# Side-chain substitutions in a minibinder against a bacterial dehydrogenase

A phenylalanine sits beside a leucine in a short helical stretch of the target, a bacterial FAD/FMN-containing dehydrogenase, with several lysines nearby. The binder for this site is a helical minibinder of 73 residues.

Target sequence: MKKIILLISLVFFAYAKQFHVGDKIGMFSLLDQFDVKHTIDKNIKTIIVSFEKQTGKDVNEFLNSKDPTFLKDHNAVFIANISGMPTIITKLFALPKMRDYKHKILLIYNDSDTRFKNVEGKSTLYKLENGVIKQIKFITKDDLEKVFK

Starting binder sequence: EIYTLREFLRMLKKENPEDYEILMEMIEYYMWDMEEILEALENDEEDPVLDRFLVDEEIMQQVLEAVEEYRNQ

Here is the predicted structure of the unmutated complex.
């Protein structure tokens, strides 16, 4: 009885750390590729999070084909979770490359930040209204144009 | 001493080719969007990242530490 209750509690605790449809996202901040702080608040309507090399490349190429203000114009942010990348690779290569893009990239460096769902081979899309998550979808390159309709 | 990233990579390849090869393997394994940079390095072509990013002594030391950690995996 006690061991079963503990196991259930651990599952709910881990599940409660991630965002789900209906959750309030709250106000939080991340640094961009220039170490500039950006606050995500109730006005953000779209969040895209990438966790992998290819999915991140696909989003970066899509955004680089758009106007520099595209994310801002759509009340959107792009978050790259690079917590799996060695610090020296991040410093020497990832950040310099990200600084060459026209758009802002918000960064998650720490693998303890588990708020965003991660599905292998996909980026994660969050649609929000007034700070409440209305939709969570796992997307690929071919979905990106449709995200901003 | 301060180098561009291109100058640093060329110096590392010349002076410590074993560490250079490990670093290139790490880049290929971990990095997003590096194909253009690596191609430019191989073909001696200009590239904004290779030619504008500056590497100092602290960064050089961090490279040695990261290569050693990777080697011991």
């Amino acid at each position: 009885m006690k061991k079963i209750i503990l196991l259930i509690s651990l599952v709910f605790f881990a599940y409660a750390k991630q965002f789900h449809v209906g959750d309030k996202i709250g106000m939080f901040s991340l640094l961009d590729q220039f170490d500039v702080k950006h606050t995500i608040d109730k006005n953000i309507k779209t969040i895209i999070v990438s966790f992998e090399k290819q999915t991140g490349k696909d989003v970066n190429e899509f955004l680089n084909s758009k106007d520099p203000t595209f994310l801002k114009d759509h009340n959107a942010v792009f978050i790259a979770n690079i917590s799996g990348m060695p610090t020296i690779i991040t410093k020497l290569f990832a950040l310099p490359k990200m600084r060459d893009y026209k758009h802002k990239i918000l960064l998650i460096y720490n693998d303890s930040d588990t708020r965003f769902k991660n599905v292998e081979g996909k980026s994660t899309l969050y649609k929000l209204e007034n700070g409440v998550i209305k939709q969570i979808k796992f997307i690929t390159k071919d979905d990106l144009e449709k995200v901003f309709k | 001493e301060i180098y561009t990233l291109r100058e640093f990579l060329r110096m590392l390849k010349k002076e410590n080719p074993e560490d250079y090869e490990i670093l290139m393997e790490m880049i290929e394994y971990y990095m997003w969007d590096m194909e253009e940079i690596l191609e430019a390095l191989e073909n001696d072509e200009e590239d904004p990242v290779l030619d504008r990013f500056l590497v100092d002594e602290e960064i050089m030391q961090q490279v040695l530490e990261a290569v050693e950690e990777y080697r011991n995996q």

Every structure and every shift in binding here is a computational prediction, unconfirmed by measurement. Each design is made from, and compared with, the best one so far, called the parent. Substitutions are always in the binder.

## 1. Gln62 to Met

Gln62, in the fifth helix, becomes Met. The starting binder cannot be placed reliably on the target, so its contacts are unknown. The ranking is essentially unchanged. Placement remains uncertain with the more hydrophobic side chain, and the start stays as the parent.

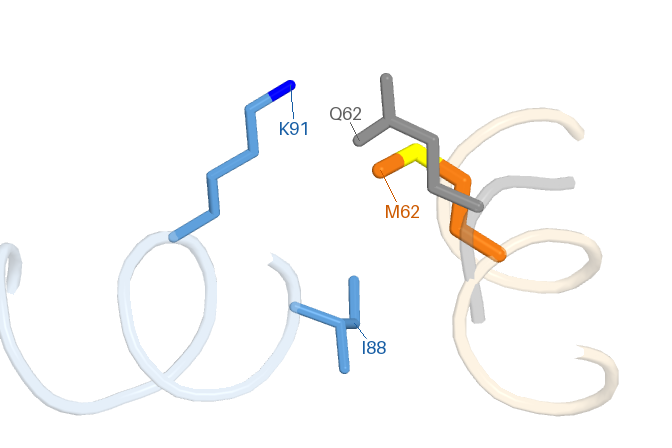
Gln62 to Met near target Ile88 and Lys91, with the old side chain gray, the new one orange and target residues blue. Here and below, any dashes link polar atoms that lie close in one sampled model; only those that persist from model to model count as bonds in the text.

## 2. Tyr29 to Lys

Tyr29, in the second helix and likewise without assignable contacts, becomes Lys. This design ranks higher and becomes the parent. The binder now takes a defined position, although Lys29 only grazes target Lys53. So faint a contact between like charges does not explain the gain.

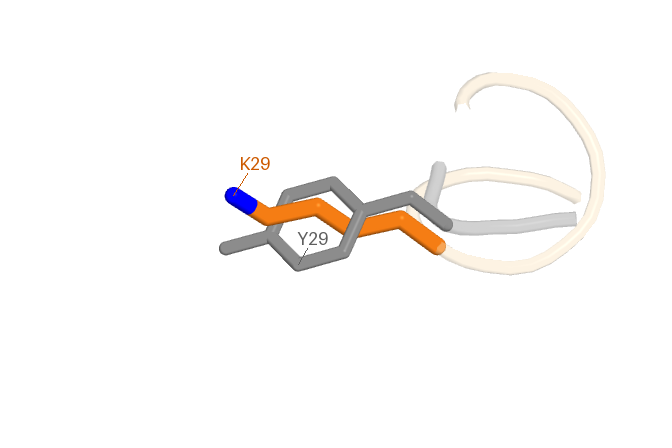
Tyr29 to Lys, with no target residue close enough to draw.

## 3. Leu5 to Phe

Leu5, in the first helix, rests against target Leu92 and Phe93. Replacing it with Phe is expected to hurt. The binder loses its defined position, perhaps because a rigid ring fits this hydrophobic patch less well than the smaller leucine.

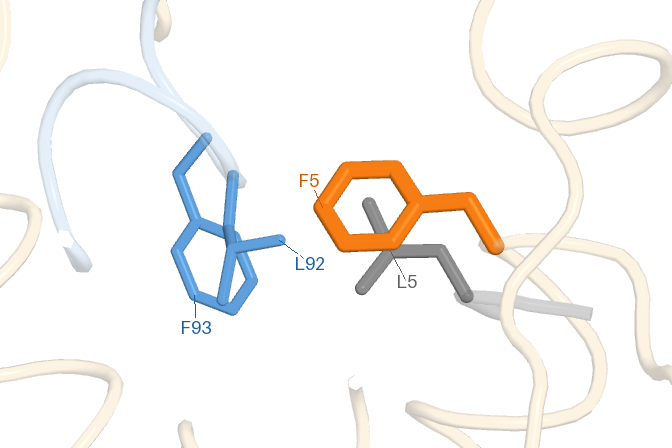
Leu5 to Phe beside target Leu92 and Phe93.

## 4. Trp32 to Ile

Ile replaces Trp32, a loop residue that touches target Ser50 through Lys53, Gly56, Ala80, Ile82 and Met85. The modelled interaction gets weaker, and no reliable arrangement emerges. Isoleucine is hydrophobic but probably too small to cover the surface that the indole ring spans.

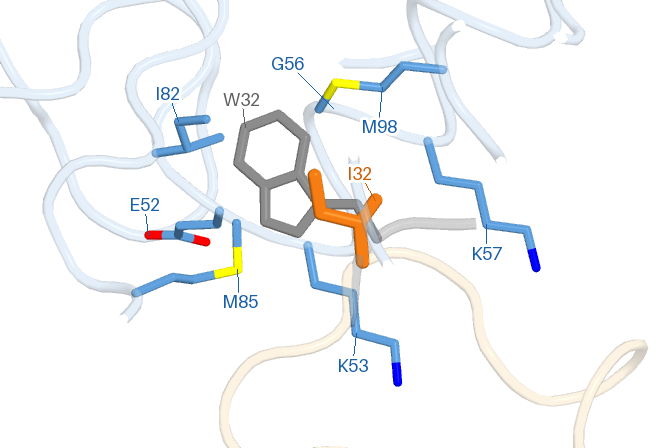
Trp32 to Ile among target residues including Lys53, Gly56, Ile82 and Met85.

## 5. Lys29 to Glu

Lys29, at the fringe of target Lys53, becomes Glu, reversing its charge. The design ranks about level, and the parent keeps Lys. Glu29 has no lasting target contact. Elsewhere, binder Val49 and Gln62 reach target Lys97 and Ile88 respectively, while binder Met26 leaves target Pro86. Since either charge serves, the gain in design 2 may come from removing tyrosine.

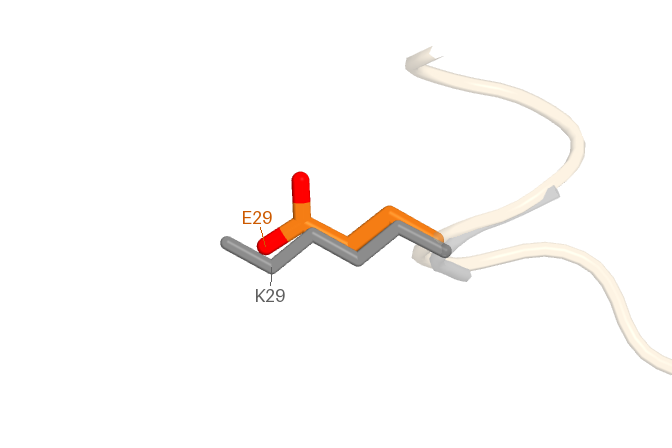
Lys29 to Glu, with no target residue within drawing distance.

## 6. Asp33 to Ala

Ala replaces loop residue Asp33, which lies against target Lys57, Lys97 and Tyr101 and hydrogen-bonds to Asn60 and Tyr101. The design ranks far lower and cannot be placed with confidence. A methyl group offers neither hydrogen bonds nor a negative charge between the lysines, which likely explains the cost.

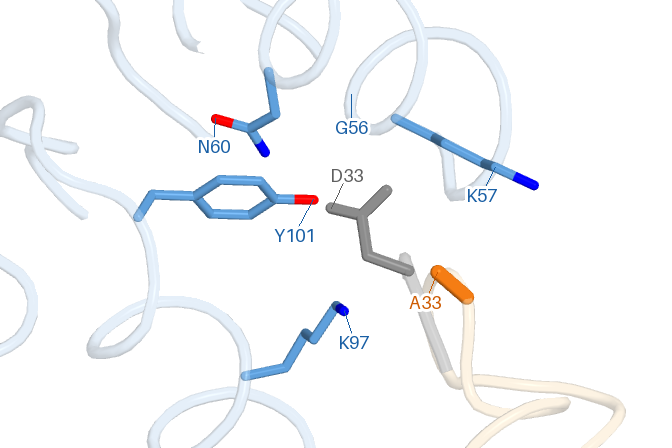
Asp33 to Ala with target Gly56, Lys57, Asn60, Lys97 and Tyr101.

## 7. Glu35 to Lys

Glu35, in the third helix, forms a salt bridge with target Lys57. With Lys in its place, the modelled interaction weakens. The new contacts are uncertain, but turning an attractive charge pair into a repulsive one is a plausible cause.

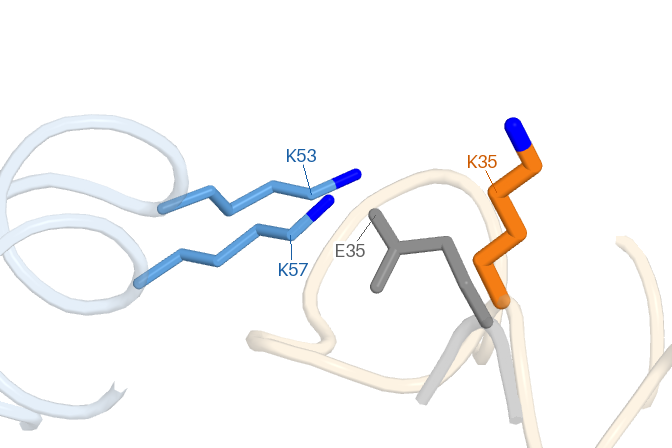
Glu35 to Lys near target Lys53 and Lys57.

## 8. Tyr30 to Arg and Val55 to Ile

Tyr30, in the second helix against target Met85 and Pro86, becomes Arg, while loop residue Val55, which brushes target Leu92, becomes Ile. Together they are expected to hurt, and the complex is poorly defined. Losing an aromatic ring from a nonpolar surface may matter, but neither substitution is tested alone.

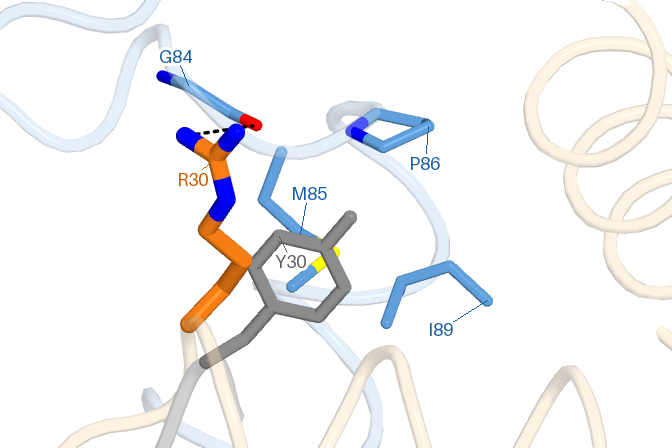
Tyr30 to Arg beside target Gly84, Met85, Pro86 and Ile89.

## 9. Trp32 to Phe

Phe replaces Trp32 in its broad contact around target Lys53, Gly56 and Met85. This design ranks below the parent and finds no settled position. Aromatic character alone seems insufficient, suggesting that the size or shape of the double ring matters.

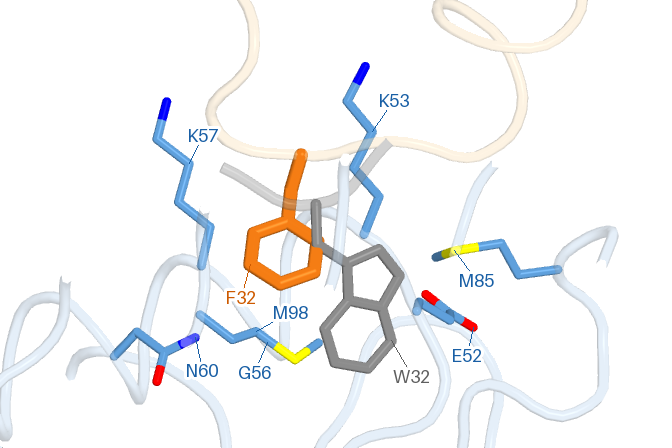
Trp32 to Phe among target residues including Lys53, Gly56, Asn60 and Met85.

## 10. Asp33 to Thr

Asp33, the hydrogen-bond partner of target Asn60 and Tyr101, becomes Thr. The modelled interaction gets much weaker, leaving no dependable contacts to inspect. Threonine can hydrogen-bond, but its neutral, branched side chain apparently cannot stand in for a carboxylate.

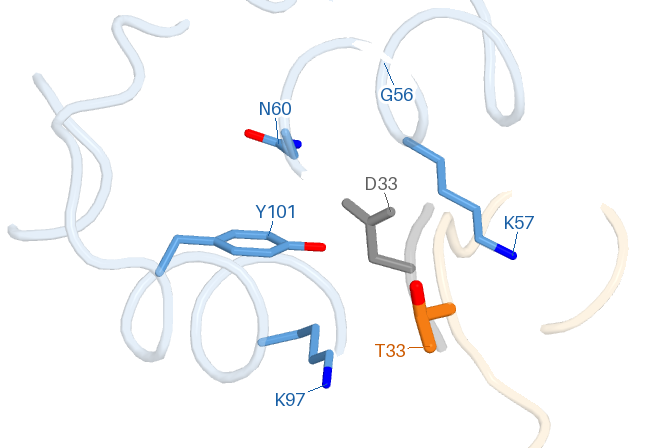
Asp33 to Thr with target Gly56, Lys57, Asn60, Lys97 and Tyr101.

## 11. Trp32 to Pro and Glu35 to Asp

Pro replaces Trp32, which lies along target Ser50 through Lys53, and Asp replaces Glu35, the partner of target Lys57. The pair ranks lower, with uncertain placement. Proline removes the indole and aspartate shortens the acid's reach, so either could contribute.

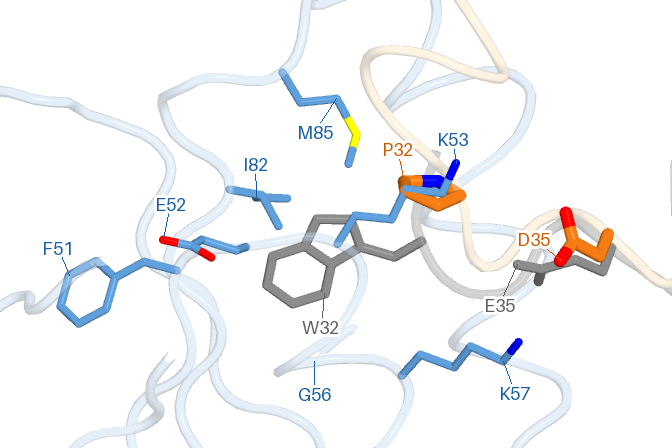
Trp32 to Pro and Glu35 to Asp, laid onto the parent's pose, near target residues including Lys53, Lys57 and Met85.

## 12. Asp33 to Trp

Asp33, set among target Lys57, Asn60, Lys97 and Tyr101, becomes Trp. The substitution is expected to hurt, though less severely than Ala or Thr. All three remove the carboxylate, the likely shared cause. Without a reliable structure, the milder loss remains unexplained.

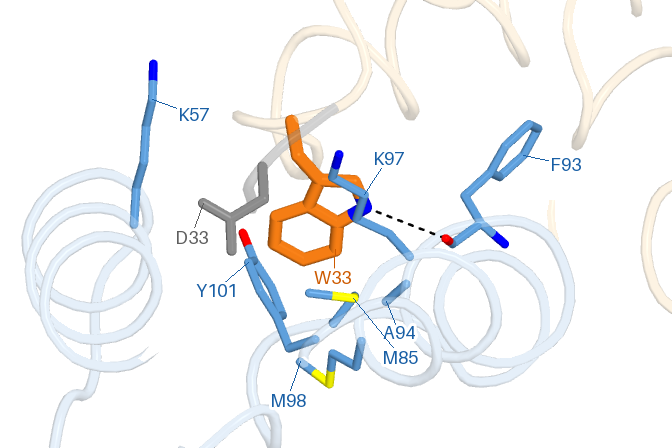
Asp33 to Trp among target residues including Lys57, Phe93, Lys97 and Tyr101.

## 13. Leu9 to Pro and Met31 to Ser

Leu9, in the first helix against target Phe93, becomes Pro, and loop residue Met31, just touching target Lys53, becomes Ser. The modelled interaction gets weaker and its geometry unclear. Proline may disrupt both the helix and a hydrophobic contact, although its effect cannot be separated from that of serine.

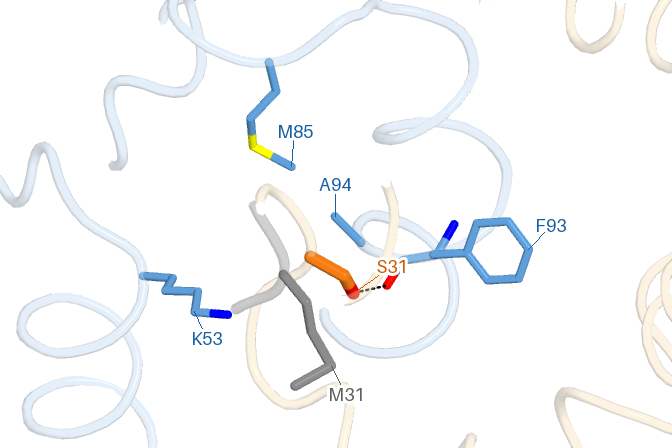
Met31 to Ser near target Lys53, Met85, Phe93 and Ala94.

## 14. Trp32 to Pro

Trp32, with its contacts to target Lys53, Ile82 and their neighbours, becomes Pro on its own. The design ranks far lower and has no trustworthy placement. Proline probably costs most of the packing while also constraining the loop. Why design 11 suffers less is unclear.

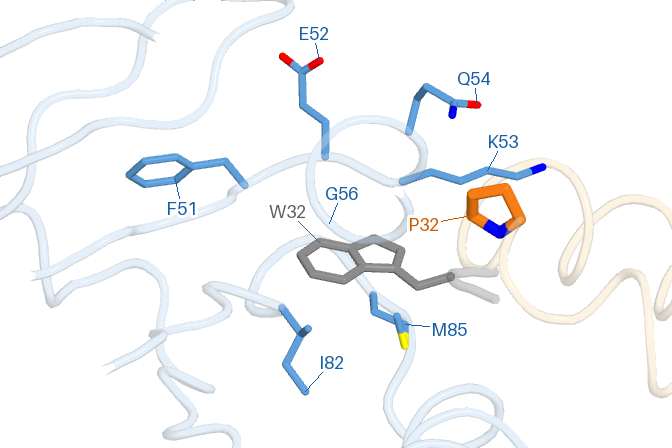
Trp32 to Pro, laid onto the parent's pose, near target residues including Phe51, Lys53, Ile82 and Met85.

## 15. Phe53 to Val

Binder Phe53, in a loop against target Leu92 and Pro96, becomes Val. The modelled interaction gets much stronger, and this design, which retains Lys29, becomes the parent.

Val53 keeps both contacts. Binder Val49 now meets target Lys97, binder Ile59 meets target Leu92, and binder Met34 shifts from target Phe93 to Lys53. The smaller side chain may let neighbouring parts of the binder settle closer to the target.

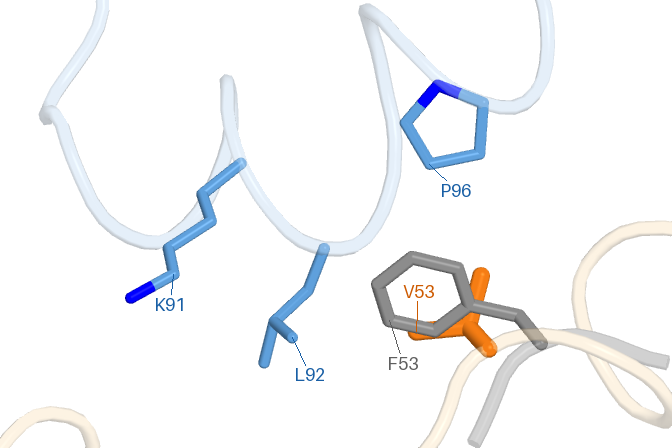
Phe53 to Val beside target Lys91, Leu92 and Pro96.

## 16. Met31 to Val and Met34 to Tyr

Met31, which in this parent lies against target Phe93 and Lys97, becomes Val. Met34, in the third helix against target Lys53, becomes Tyr. The combination is expected to help, and both are carried forward.

Val31 contacts target Phe93 and Ala94, while Tyr34 only skims Lys53. Binder Trp32 trades target Ser50, Glu52 and Ile82 for Lys57 and Asn60, and gains a hydrogen bond to the Lys53 backbone. This reseating may underlie the gain, but neither substitution can be credited alone.

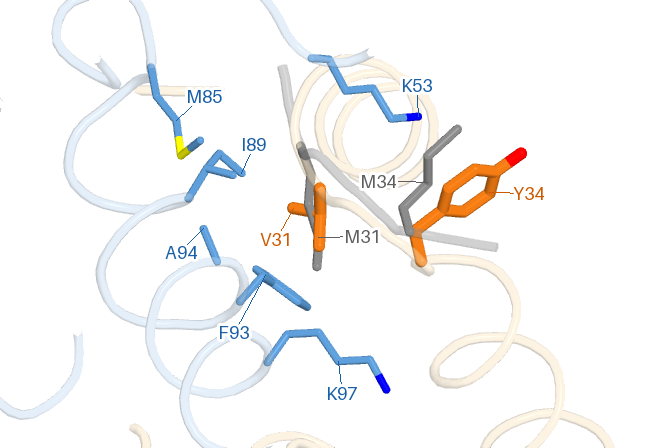
Met31 to Val and Met34 to Tyr among target residues including Lys53, Phe93, Ala94 and Lys97.

## 17. Arg10 to Lys and Trp32 to Met

Arg10, in the first helix with no persistent target contact, becomes Lys. Met replaces Trp32, which hydrogen-bonds to the backbone of target Lys53 in a pocket that includes Phe78, Met98, Tyr101 and Ile105. The design ranks lower, so the parent stands.

Lys10 also makes no lasting contact, and Met32 touches only target Lys57 and Tyr101. Binder Asp33 gains a salt bridge to target Lys57 and binder Val49 reaches Phe93, but binder Val31 and Pro48 lose target Ala94 and Asp100 respectively. The emptier pocket and missing hydrogen bond are the likelier cause, though the substitutions are not tested separately.

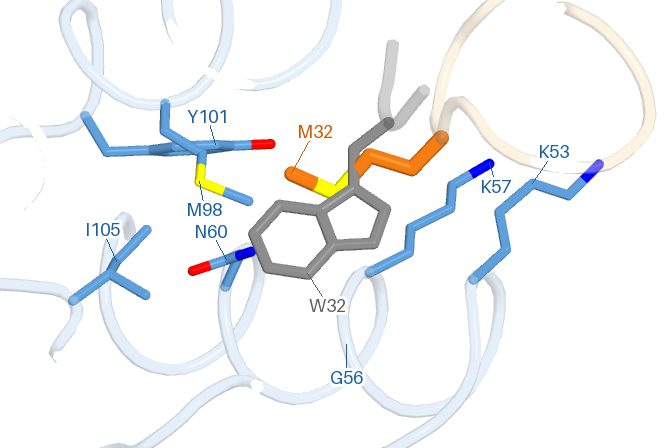
Trp32 to Met among target residues including Lys53, Lys57, Met98, Tyr101 and Ile105.

## The best design

Design 16 is the best overall and ranks far above the start. It carries Tyr29 to Lys, Met31 to Val, Met34 to Tyr and Phe53 to Val.

Final binder sequence: EIYTLREFLRMLKKENPEDYEILMEMIEKYVWDYEEILEALENDEEDPVLDRVLVDEEIMQQVLEAVEEYRNQ

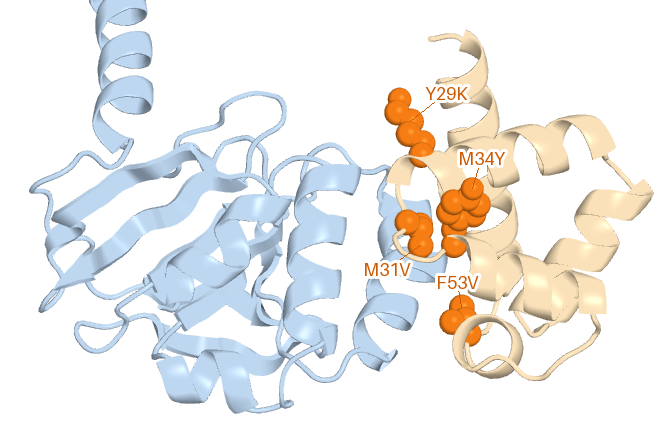
The whole final complex, with the target pale blue, the binder pale orange and side chains that differ from the start as orange spheres.

## What this target wants from a binder

The predictions favor a loop presenting tryptophan at binder position 32 and aspartate at 33. The indole fills a broad pocket and hydrogen-bonds to the target backbone, while the carboxylate hydrogen-bonds to target Tyr101. Every replacement tried at either position ranks lower.

Around target Leu92, Phe93 and Pro96, they favor aliphatic side chains: binder Leu5, Leu9, Ile27, Val31, Val49, Val53 and Ile59. The direct evidence is at positions 5 and 53, where phenylalanine fares worse than the smaller residue. Binder Tyr30 covers the adjoining target Met85 and Pro86.

Acidic side chains appear to suit the target's lysines: binder Glu35 pairs with Lys57 in an earlier parent, and binder Glu36 pairs with Lys97 in the final complex. Binder position 29 accepts either charge, with tyrosine less favored.

The predictions argue against shrinking Trp32, removing the carboxylate of Asp33, placing lysine at 35, crowding the hydrophobic patch with phenylalanine, or putting proline at the centre of the contact loop.